# Designing a minibinder for an archaeal PRC-barrel protein

This site poses a mixed chemical problem. Its strands offer hydrophobic side chains, while the neighbouring loops present charged groups and exposed backbone. A binder has to cover the greasy surface without leaving polar atoms buried and unpaired.

The target is a PRC-barrel domain-containing protein from Archaea, possibly just one domain of it: MNTDEERYEELFGKLVVNNYGRAIGLLEKLYIDRQTGMIKFLGVRLNNDAPEEIVSMFSVDDEGMLLVPKEYVLSMRDFVIIRTPRPEE

The starting design is a helical minibinder of 88 residues: MSKEEQYEKEAKQNVATSILIYDKYGKDAMEQFLEVQRKQYPREEQIKGIKYVIKELKKKLKKSKDKKQIKIIKILIKINEKELKKLQ

Structure prediction before any mutation:
């Protein structure tokens, strides 16, 4: 019996890619609303070559962790796929 | 950037990421990546994108000397050609 939190924790250290095929980083952290138990953000440790256009879309915490809202997640079976808008649009 | 240049750039990214996912997580993970990514676009854009991906894969196949990569590229070509037929 796996909760959403447990499912994401199984994916710590796994790739995060976006919907046009760019590797962004590794899933390392969850930010959870303690009252509801719902995940608010995924904390993504950025690759050295993470695209600036993607990084600029999201907030970054004090440790340099990219804060991706949970609603941007498209898939989390074996690794994480997120939805990002196209920069030129 | 022109639409053609955009499709070429995205195809190169798709091919590189598909190979990486296959190598790290296996064929099923790679197929799931392709399905999720395609569903983000209208059918007409999916058809155009897949054509550019197949073109890039065939170019890479001709240049590759790595037996493991050749195997992955051949599988990717089959998957993408099958999907193109379904969409058309």
């Amino acid at each position: 019996m796996n909760t959403d939190e447990e499912r994401y924790e199984e994916l710590f250290g796994k790739l995060v890619v976006n919907n046009y095929g760019r590797a962004i980083g590794l899933l390392e952290k969850l930010y959870i609303d303690r009252q509801t138990g719902m995940i608010k953000f995924l904390g993504v440790r950025l690759n050295n070559d993470a695209p600036e256009e993607i990084v600029s879309m999201f907030s970054v915490d004090d440790e340099g962790m990219l804060l991706v809202p949970k609603e941007y997640v498209l898939s989390m079976r074996d690794f994480v796929i997120i939805r990002t808008p196209r920069p030129e649009e | 950037m022109s639409k053609e240049e955009q499709y070429e750039k995205e195809a190169k990214q798709n091919v590189a990421t598909s190979i990486l996912i296959y190598d790290k997580y296996g064929k099923d993970a790679m197929e799931q990546f392709l399905e999720v990514q395609r569903k983000q676009y209208p059918r007409e854009e999916q058809i155009k994108g897949i054509k550019y991906v197949i073109k890039e894969l065939k170019k890479k196949l001709k240049k590759s000397k790595d037996k493991k990569q050749i195997k992955i590229i051949k599988i990717l070509i089959k998957i993408n050609e099958k999907e193109l037929k379904k969409l058309q």

All structures and binding effects here are a model's plausible guesses, not measurements. Each mutant is built on and compared with the current lead, the best design up to that point.

## Glutamine 40 to arginine

The binder's Gln40, in helix 2, packs against target Asn19 and Leu74. What does a longer, positive side chain do here?

Result: Predicted binding is reduced, and the mutant has no reliable docked structure. Arginine's bulk or charge may be awkward beside the leucine.

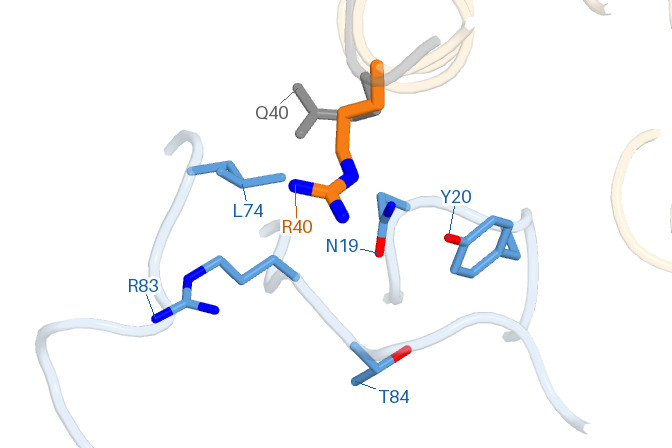
Glutamine 40 to arginine near Asn19 and Leu74, with the old side chain gray, the new one orange and target residues blue. Here and below, any dashes link polar atoms that lie close in one sampled model; the discussion ignores those that don't recur across predictions.

## Tyrosine 41 to asparagine

Binder Tyr41, in the loop after helix 2, rests against target Arg86. How does a small amide compare with the ring?

Result: Predicted binding is essentially unchanged. Asn41 only grazes Arg86, suggesting that this packing contributes little. The starting design remains the current lead.

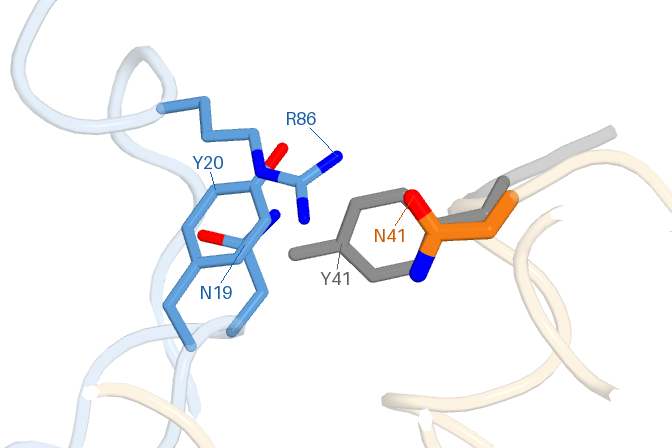
Tyrosine 41 to asparagine, with target Asn19, Tyr20 and Arg86.

## Glutamine 32 to glutamate

Gln32, in the binder's helix 2, lies against target Arg77. What follows from giving it a negative charge?

Result: The substitution is predicted to be tolerated, without a gain, and is not kept. Glu32 forms a salt bridge with Arg77 and a hydrogen bond to target Ser75, but it also sits near the target's Asp78. Attraction and repulsion may cancel.

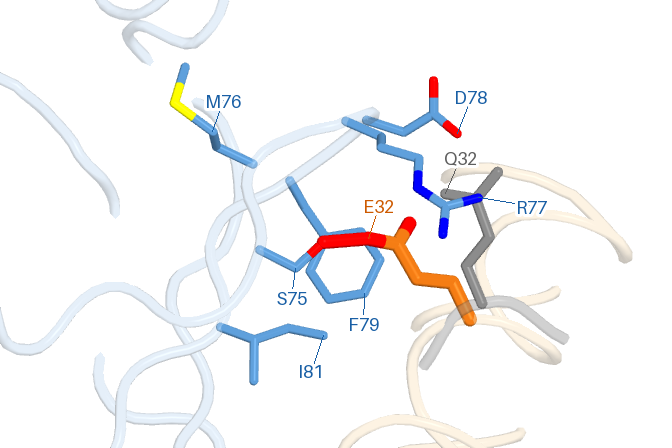
Glutamine 32 to glutamate, with target Ser75, Arg77 and Asp78.

## Phenylalanine 33 to leucine

Binder Phe33, in helix 2, packs against target Val17, Gly21, Phe79 and Ile81. How does a smaller hydrophobic residue fare?

Result: Predicted binding is much stronger, and this mutant becomes the current lead. Leu33 keeps only the Ile81 contact, but binder Thr17 gains a hydrogen bond to the backbone of target Ala23, and binder Glu10 and Gln32 now pack against target Arg86 and Ser75, respectively. The ring may have been propping the helices away from their best fit.

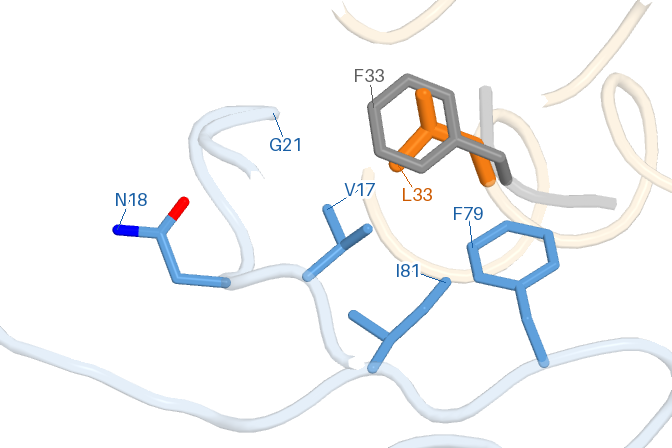
Phenylalanine 33 to leucine, with target Val17, Gly21, Phe79 and Ile81.

## Tyrosine 41 to leucine

In the current lead, binder Tyr41 hydrogen-bonds to target Asn19 and packs against Tyr20. What happens with a purely aliphatic side chain?

Result: Predicted binding stays about level, so tyrosine remains. Leu41 keeps the Tyr20 packing but cannot make the hydrogen bond. Binder Gln37 gains one to the Asn19 backbone, which may compensate.

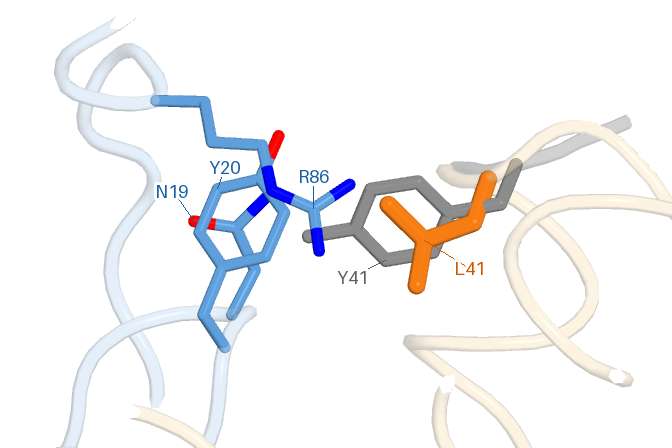
Tyrosine 41 to leucine, with target Asn19 and Tyr20.

## Valine 36 to arginine

Val36, in the binder's helix 2, sits against target Leu74 and Ile81. How does arginine suit these neighbours?

Result: The substitution is predicted to be severely damaging, and no convincing complex emerges. A long, charged side chain probably cannot settle on this hydrophobic patch as compact valine does.

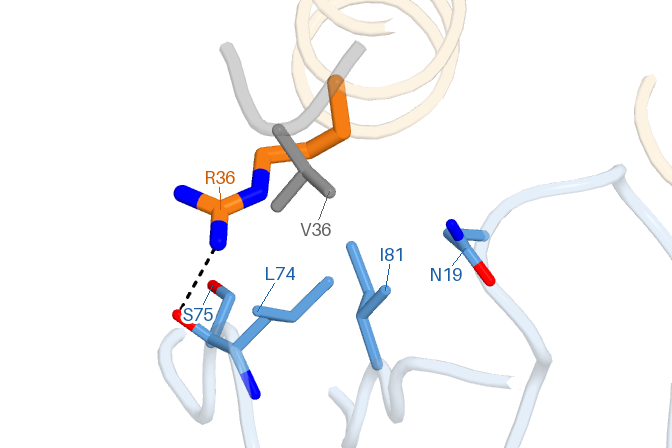
Valine 36 to arginine, with target Leu74 and Ile81.

## Alanine 29 to methionine

Binder Ala29, in helix 2, touches target Phe79. What is the effect of a larger hydrophobic side chain?

Result: Predicted binding is far weaker, with no dependable placement of the binder. Methionine often packs well against aromatic rings, so the likely obstacle is lack of room.

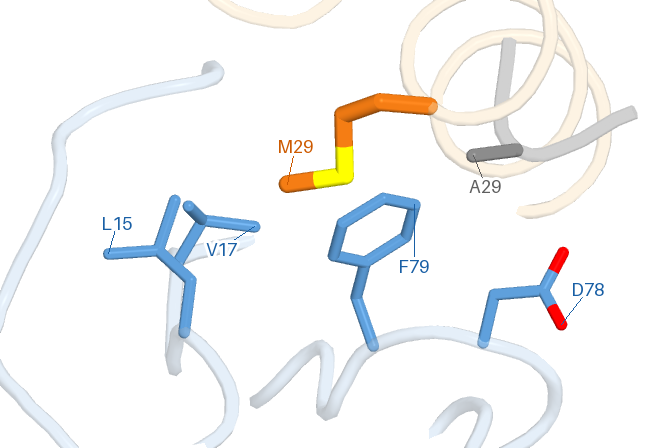
Alanine 29 to methionine, with target Asp78 and Phe79.

## Asparagine 14 to glutamine

Asn14, in the binder's helix 1, just brushes target Tyr20 and Gly21. What does an extra methylene group change?

Result: Predicted binding is improved, making this the current lead. Gln14 is still only in slight contact. Elsewhere, binder Gln37 gains a hydrogen bond to the target's Asn19 backbone and Ala29 packs against target Asp78, while binder Glu10 and Tyr41 give up some contact. Glutamine favors helices more than asparagine does and may steady helix 1.

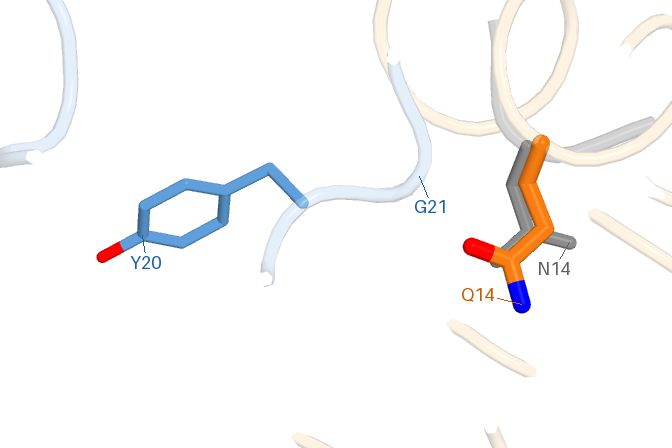
Asparagine 14 to glutamine, with target Tyr20 and Gly21.

## Glutamate 45 to valine

Binder Glu45, in helix 3, forms a salt bridge with target Arg86. What happens when its charge is removed?

Result: Predicted binding is about the same, and glutamate stays. Val45 scarcely reaches Arg86, while binder Gln14 settles against target Gly21. The salt bridge seems to be worth little, perhaps because water competes for both charges.

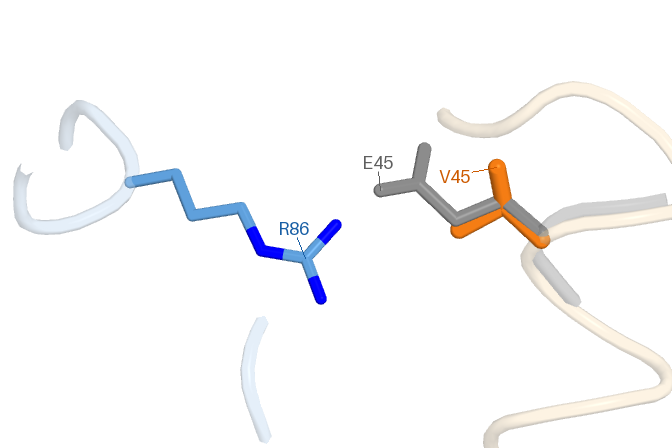
Glutamate 45 to valine, with target Arg86.

## Tyrosine 41 to leucine, with glutamine 14 present

Binder Tyr41 now hydrogen-bonds to the backbone of target Asn19 and still packs against Tyr20. How does leucine behave in this background?

Result: Predicted binding is sharply reduced. Leu41 retains the Tyr20 contact, but the hydrogen bond goes. Binder Gln32 also loses its bonds to the backbone of target Asp78 and Phe79, and its packing on Phe79. This suggests a wider shift of helix 2, though the contacts do not show why it happens in this background.

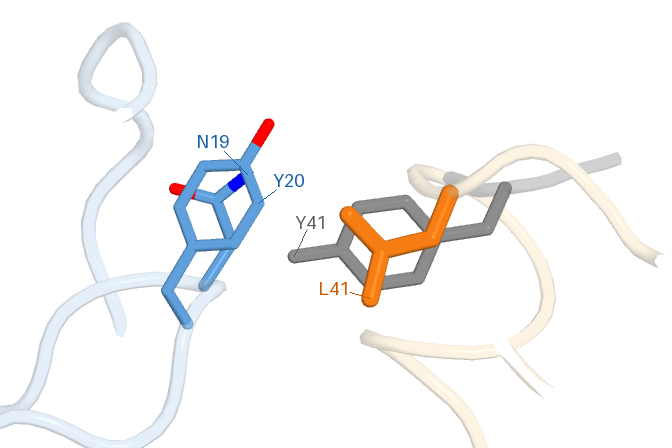
Tyrosine 41 to leucine in the Gln14 background, with target Asn19 and Tyr20.

## Glutamine 37 to valine

Gln37, in the binder's helix 2, hydrogen-bonds to the backbone of target Asn19. How does hydrophobic packing compare?

Result: A large loss of binding is predicted. Val37 packs against Asn19 and Tyr20, and binder Gln40 picks up a bond to the Asn19 backbone. However, binder Thr17 and Gln32 lose their bonds to the backbone of target Ala23 and Asp78, respectively. The Gln37 amide may help keep the whole interface aligned.

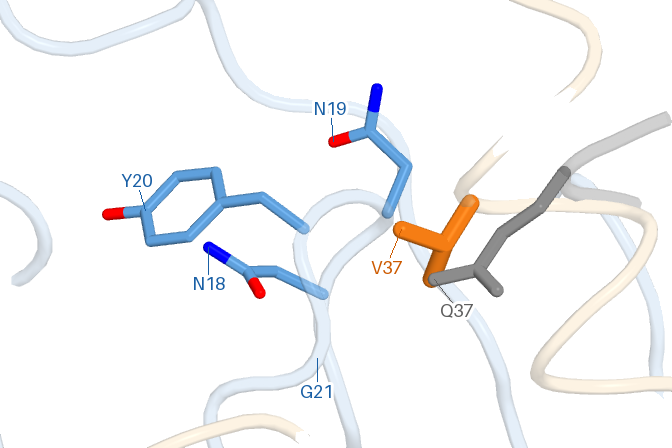
Glutamine 37 to valine, with target Asn19 and Tyr20.

## Glutamate 35 to methionine

Binder Glu35, in helix 2, makes a salt bridge with target Arg77. What comes of an uncharged replacement?

Result: Predicted binding is weaker. Met35 finds no lasting contact with the target, so the likely cause is a useful charge pair lost with nothing in return.

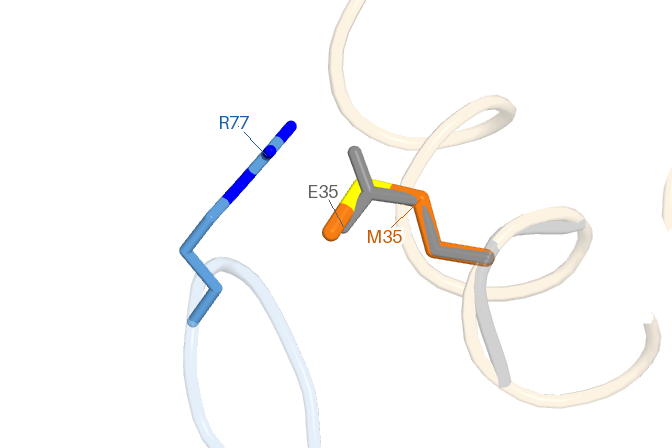
Glutamate 35 to methionine, with target Arg77.

## Glutamine 37 to threonine

The current lead still has Gln37 bonded to the target's Asn19 backbone. How does a short side chain with a hydroxyl perform?

Result: This substitution is predicted to be highly damaging. Thr37 touches Asn19 without a hydrogen bond, and the backbone bonds to target Ala23 and Asp78 disappear, as with valine. Binder Gln32 gains a bond to target Arg77, apparently too little to compensate. Threonine probably lacks the reach, and its branching suits helices poorly.

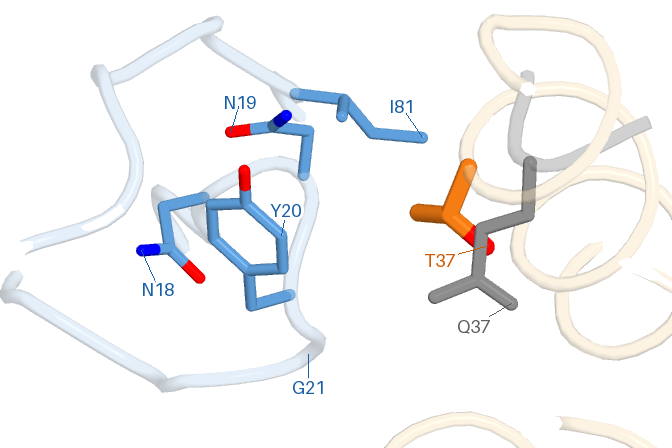
Glutamine 37 to threonine, with target Asn19, Tyr20 and Gly21.

## Glutamate 45 to lysine

Binder Glu45 pairs with target Arg86. What does reversing its charge do?

Result: The reversal is predicted to be tolerated but brings no benefit, and is not kept. Lys45 lies near the like-charged Arg86, while binder Gln14 gains packing on target Gly21 and Tyr41 a bond to target Asn19. Together with the valine mutant, this suggests that charge matters little here.

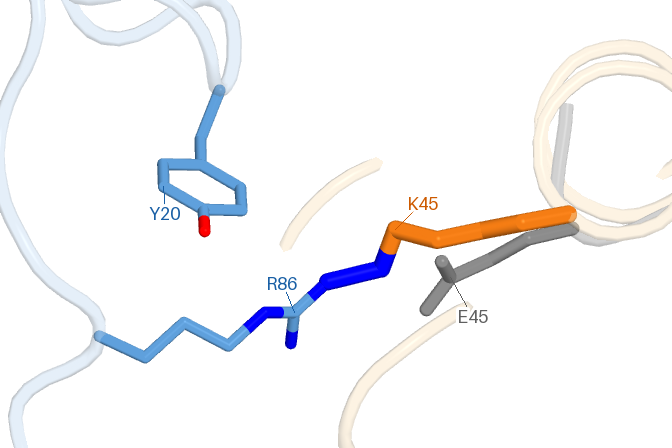
Glutamate 45 to lysine, with target Tyr20 and Arg86.

## Lysine 9 to arginine

Lys9, in the binder's helix 1, forms a salt bridge with target Glu53. How does a different positive group compare?

Result: Predicted binding is effectively unchanged, so lysine stays. Arg9 preserves the bridge, and binder Gln6 adds packing on target Arg86. Either base appears to serve.

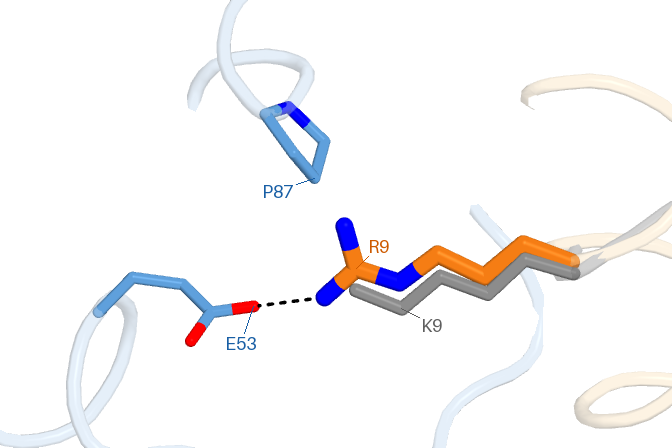
Lysine 9 to arginine, with target Glu53 and Pro87.

## Glutamine 37 to arginine

Binder Gln37 reaches the backbone of target Asn19 with its amide. What happens with a longer, charged hydrogen-bond donor?

Result: Predicted binding is reduced, though less than with valine or threonine. Arg37 holds no consistent target contact, and binder Thr17 again loses its bond to target Ala23. All three replacements forfeit this position's bond to Asn19, suggesting that glutamine's length and geometry both count.

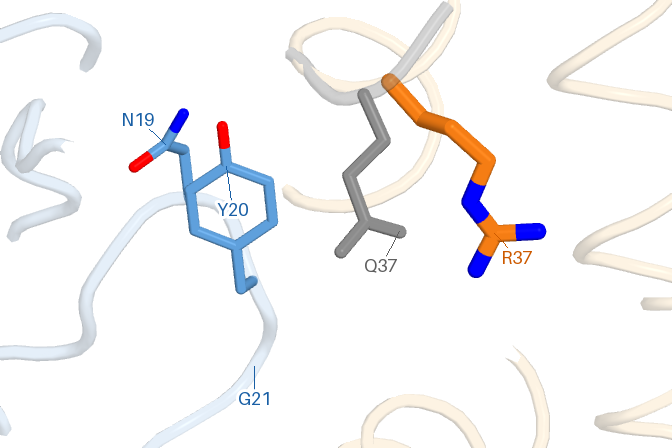
Glutamine 37 to arginine, with target Asn19, Tyr20 and Gly21.

## Tyrosine 41 to leucine and glutamate 45 to valine

Binder Tyr41 bonds to the target's Asn19 backbone and packs against Tyr20, while Glu45 pairs with target Arg86. What do these substitutions do together?

Result: The pair is predicted to be advantageous, and this mutant becomes the current lead. Leu41 packs against Tyr20 and Val45 hardly meets Arg86, while binder Tyr7 and Gln14 gain packing on target Arg86 and Gly21, respectively. Neither substitution helps alone, so the gain belongs to the combination. The nearby hydrophobic side chains may settle the loop together, but the contacts do not establish this.

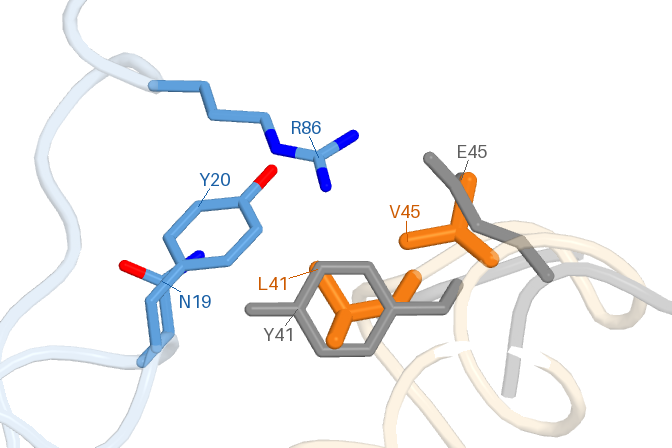
Tyrosine 41 to leucine and glutamate 45 to valine, with target Asn19, Tyr20 and Arg86.

## Glutamate 10 to tyrosine and leucine 33 to tryptophan

Binder Glu10, in helix 1, packs and forms a salt bridge with target Arg86, and Leu33 now touches target Gly21 and Ile81. How do aromatic rings fare at both positions?

Result: Predicted binding is much weaker, and the binder cannot be placed with confidence. Crowding at 33 would fit the earlier preference for leucine over phenylalanine, but losing Glu10's charge could also matter. This mutant cannot separate the two.

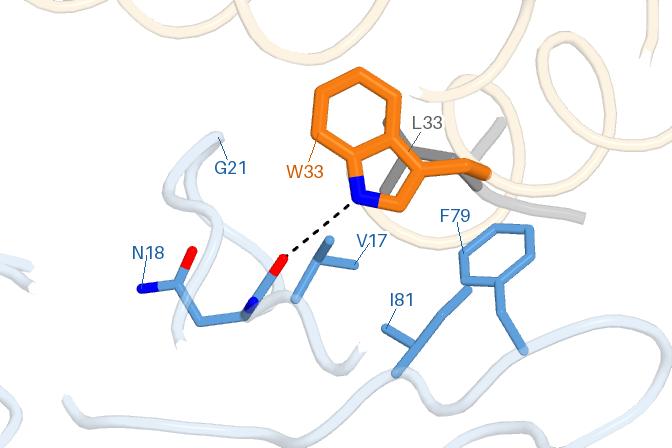
Leucine 33 to tryptophan in the double mutant, with target Val17, Gly21, Phe79 and Ile81.

## Tyrosine 25 to valine

Tyr25, in the binder's helix 1, packs against target Lys14, Leu15 and Phe79 and hydrogen-bonds to the Leu15 backbone. What does a compact hydrophobic residue do here?

Result: Predicted binding is greatly reduced. Val25 touches only target Asp78, and binder Asp28 ends up near that same negative charge. Valine presumably lacks both the ring's reach and its anchoring hydroxyl.

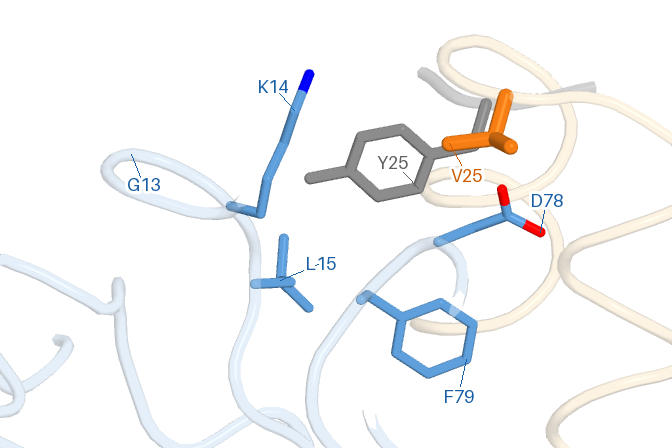
Tyrosine 25 to valine, with target Lys14, Leu15, Asp78 and Phe79.

## The final design

The best design carries asparagine 14 to glutamine, phenylalanine 33 to leucine, tyrosine 41 to leucine and glutamate 45 to valine. Its predicted binding is far stronger than the starting design's, and its interface is modelled with confidence.

Its sequence is: MSKEEQYEKEAKQQVATSILIYDKYGKDAMEQLLEVQRKQLPREVQIKGIKYVIKELKKKLKKSKDKKQIKIIKILIKINEKELKKLQ

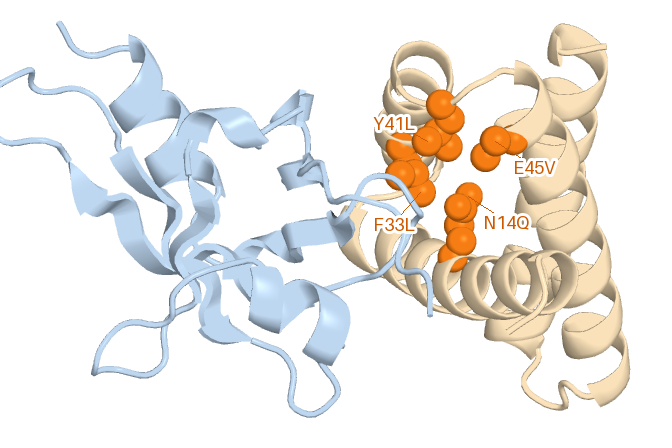
The final complex, with the target pale blue, the binder pale orange and side chains that differ from the start as orange spheres.

## What this target wants from a binder

The predictions favor modestly sized nonpolar residues on helix 2: alanine at 29 beside target Asp78 and Phe79, leucine at 33 against Ile81, and valine at 36 against Leu74 and Ile81. Position 25 instead favors tyrosine, which covers target Leu15 and Phe79 while bonding to the backbone.

Around this core, the predictions favor polar groups that reach the target's backbone, especially glutamine at 37 for Asn19. Binder Thr17 bonds to target Gly21 and Ala23, and Gln32 to Asp78 and Phe79, and several mutants with weaker predicted binding lose some of these bonds. Glutamate is favored at 35, opposite target Arg77, and glutamine at 14. Lysine or arginine serves at 9, while leucine at 41 and valine at 45 help only as a pair.

The changes to avoid, by these predictions, are extra bulk at 29 or 33, arginine at 36, 37 or 40, and short, branched side chains at 25 or 37.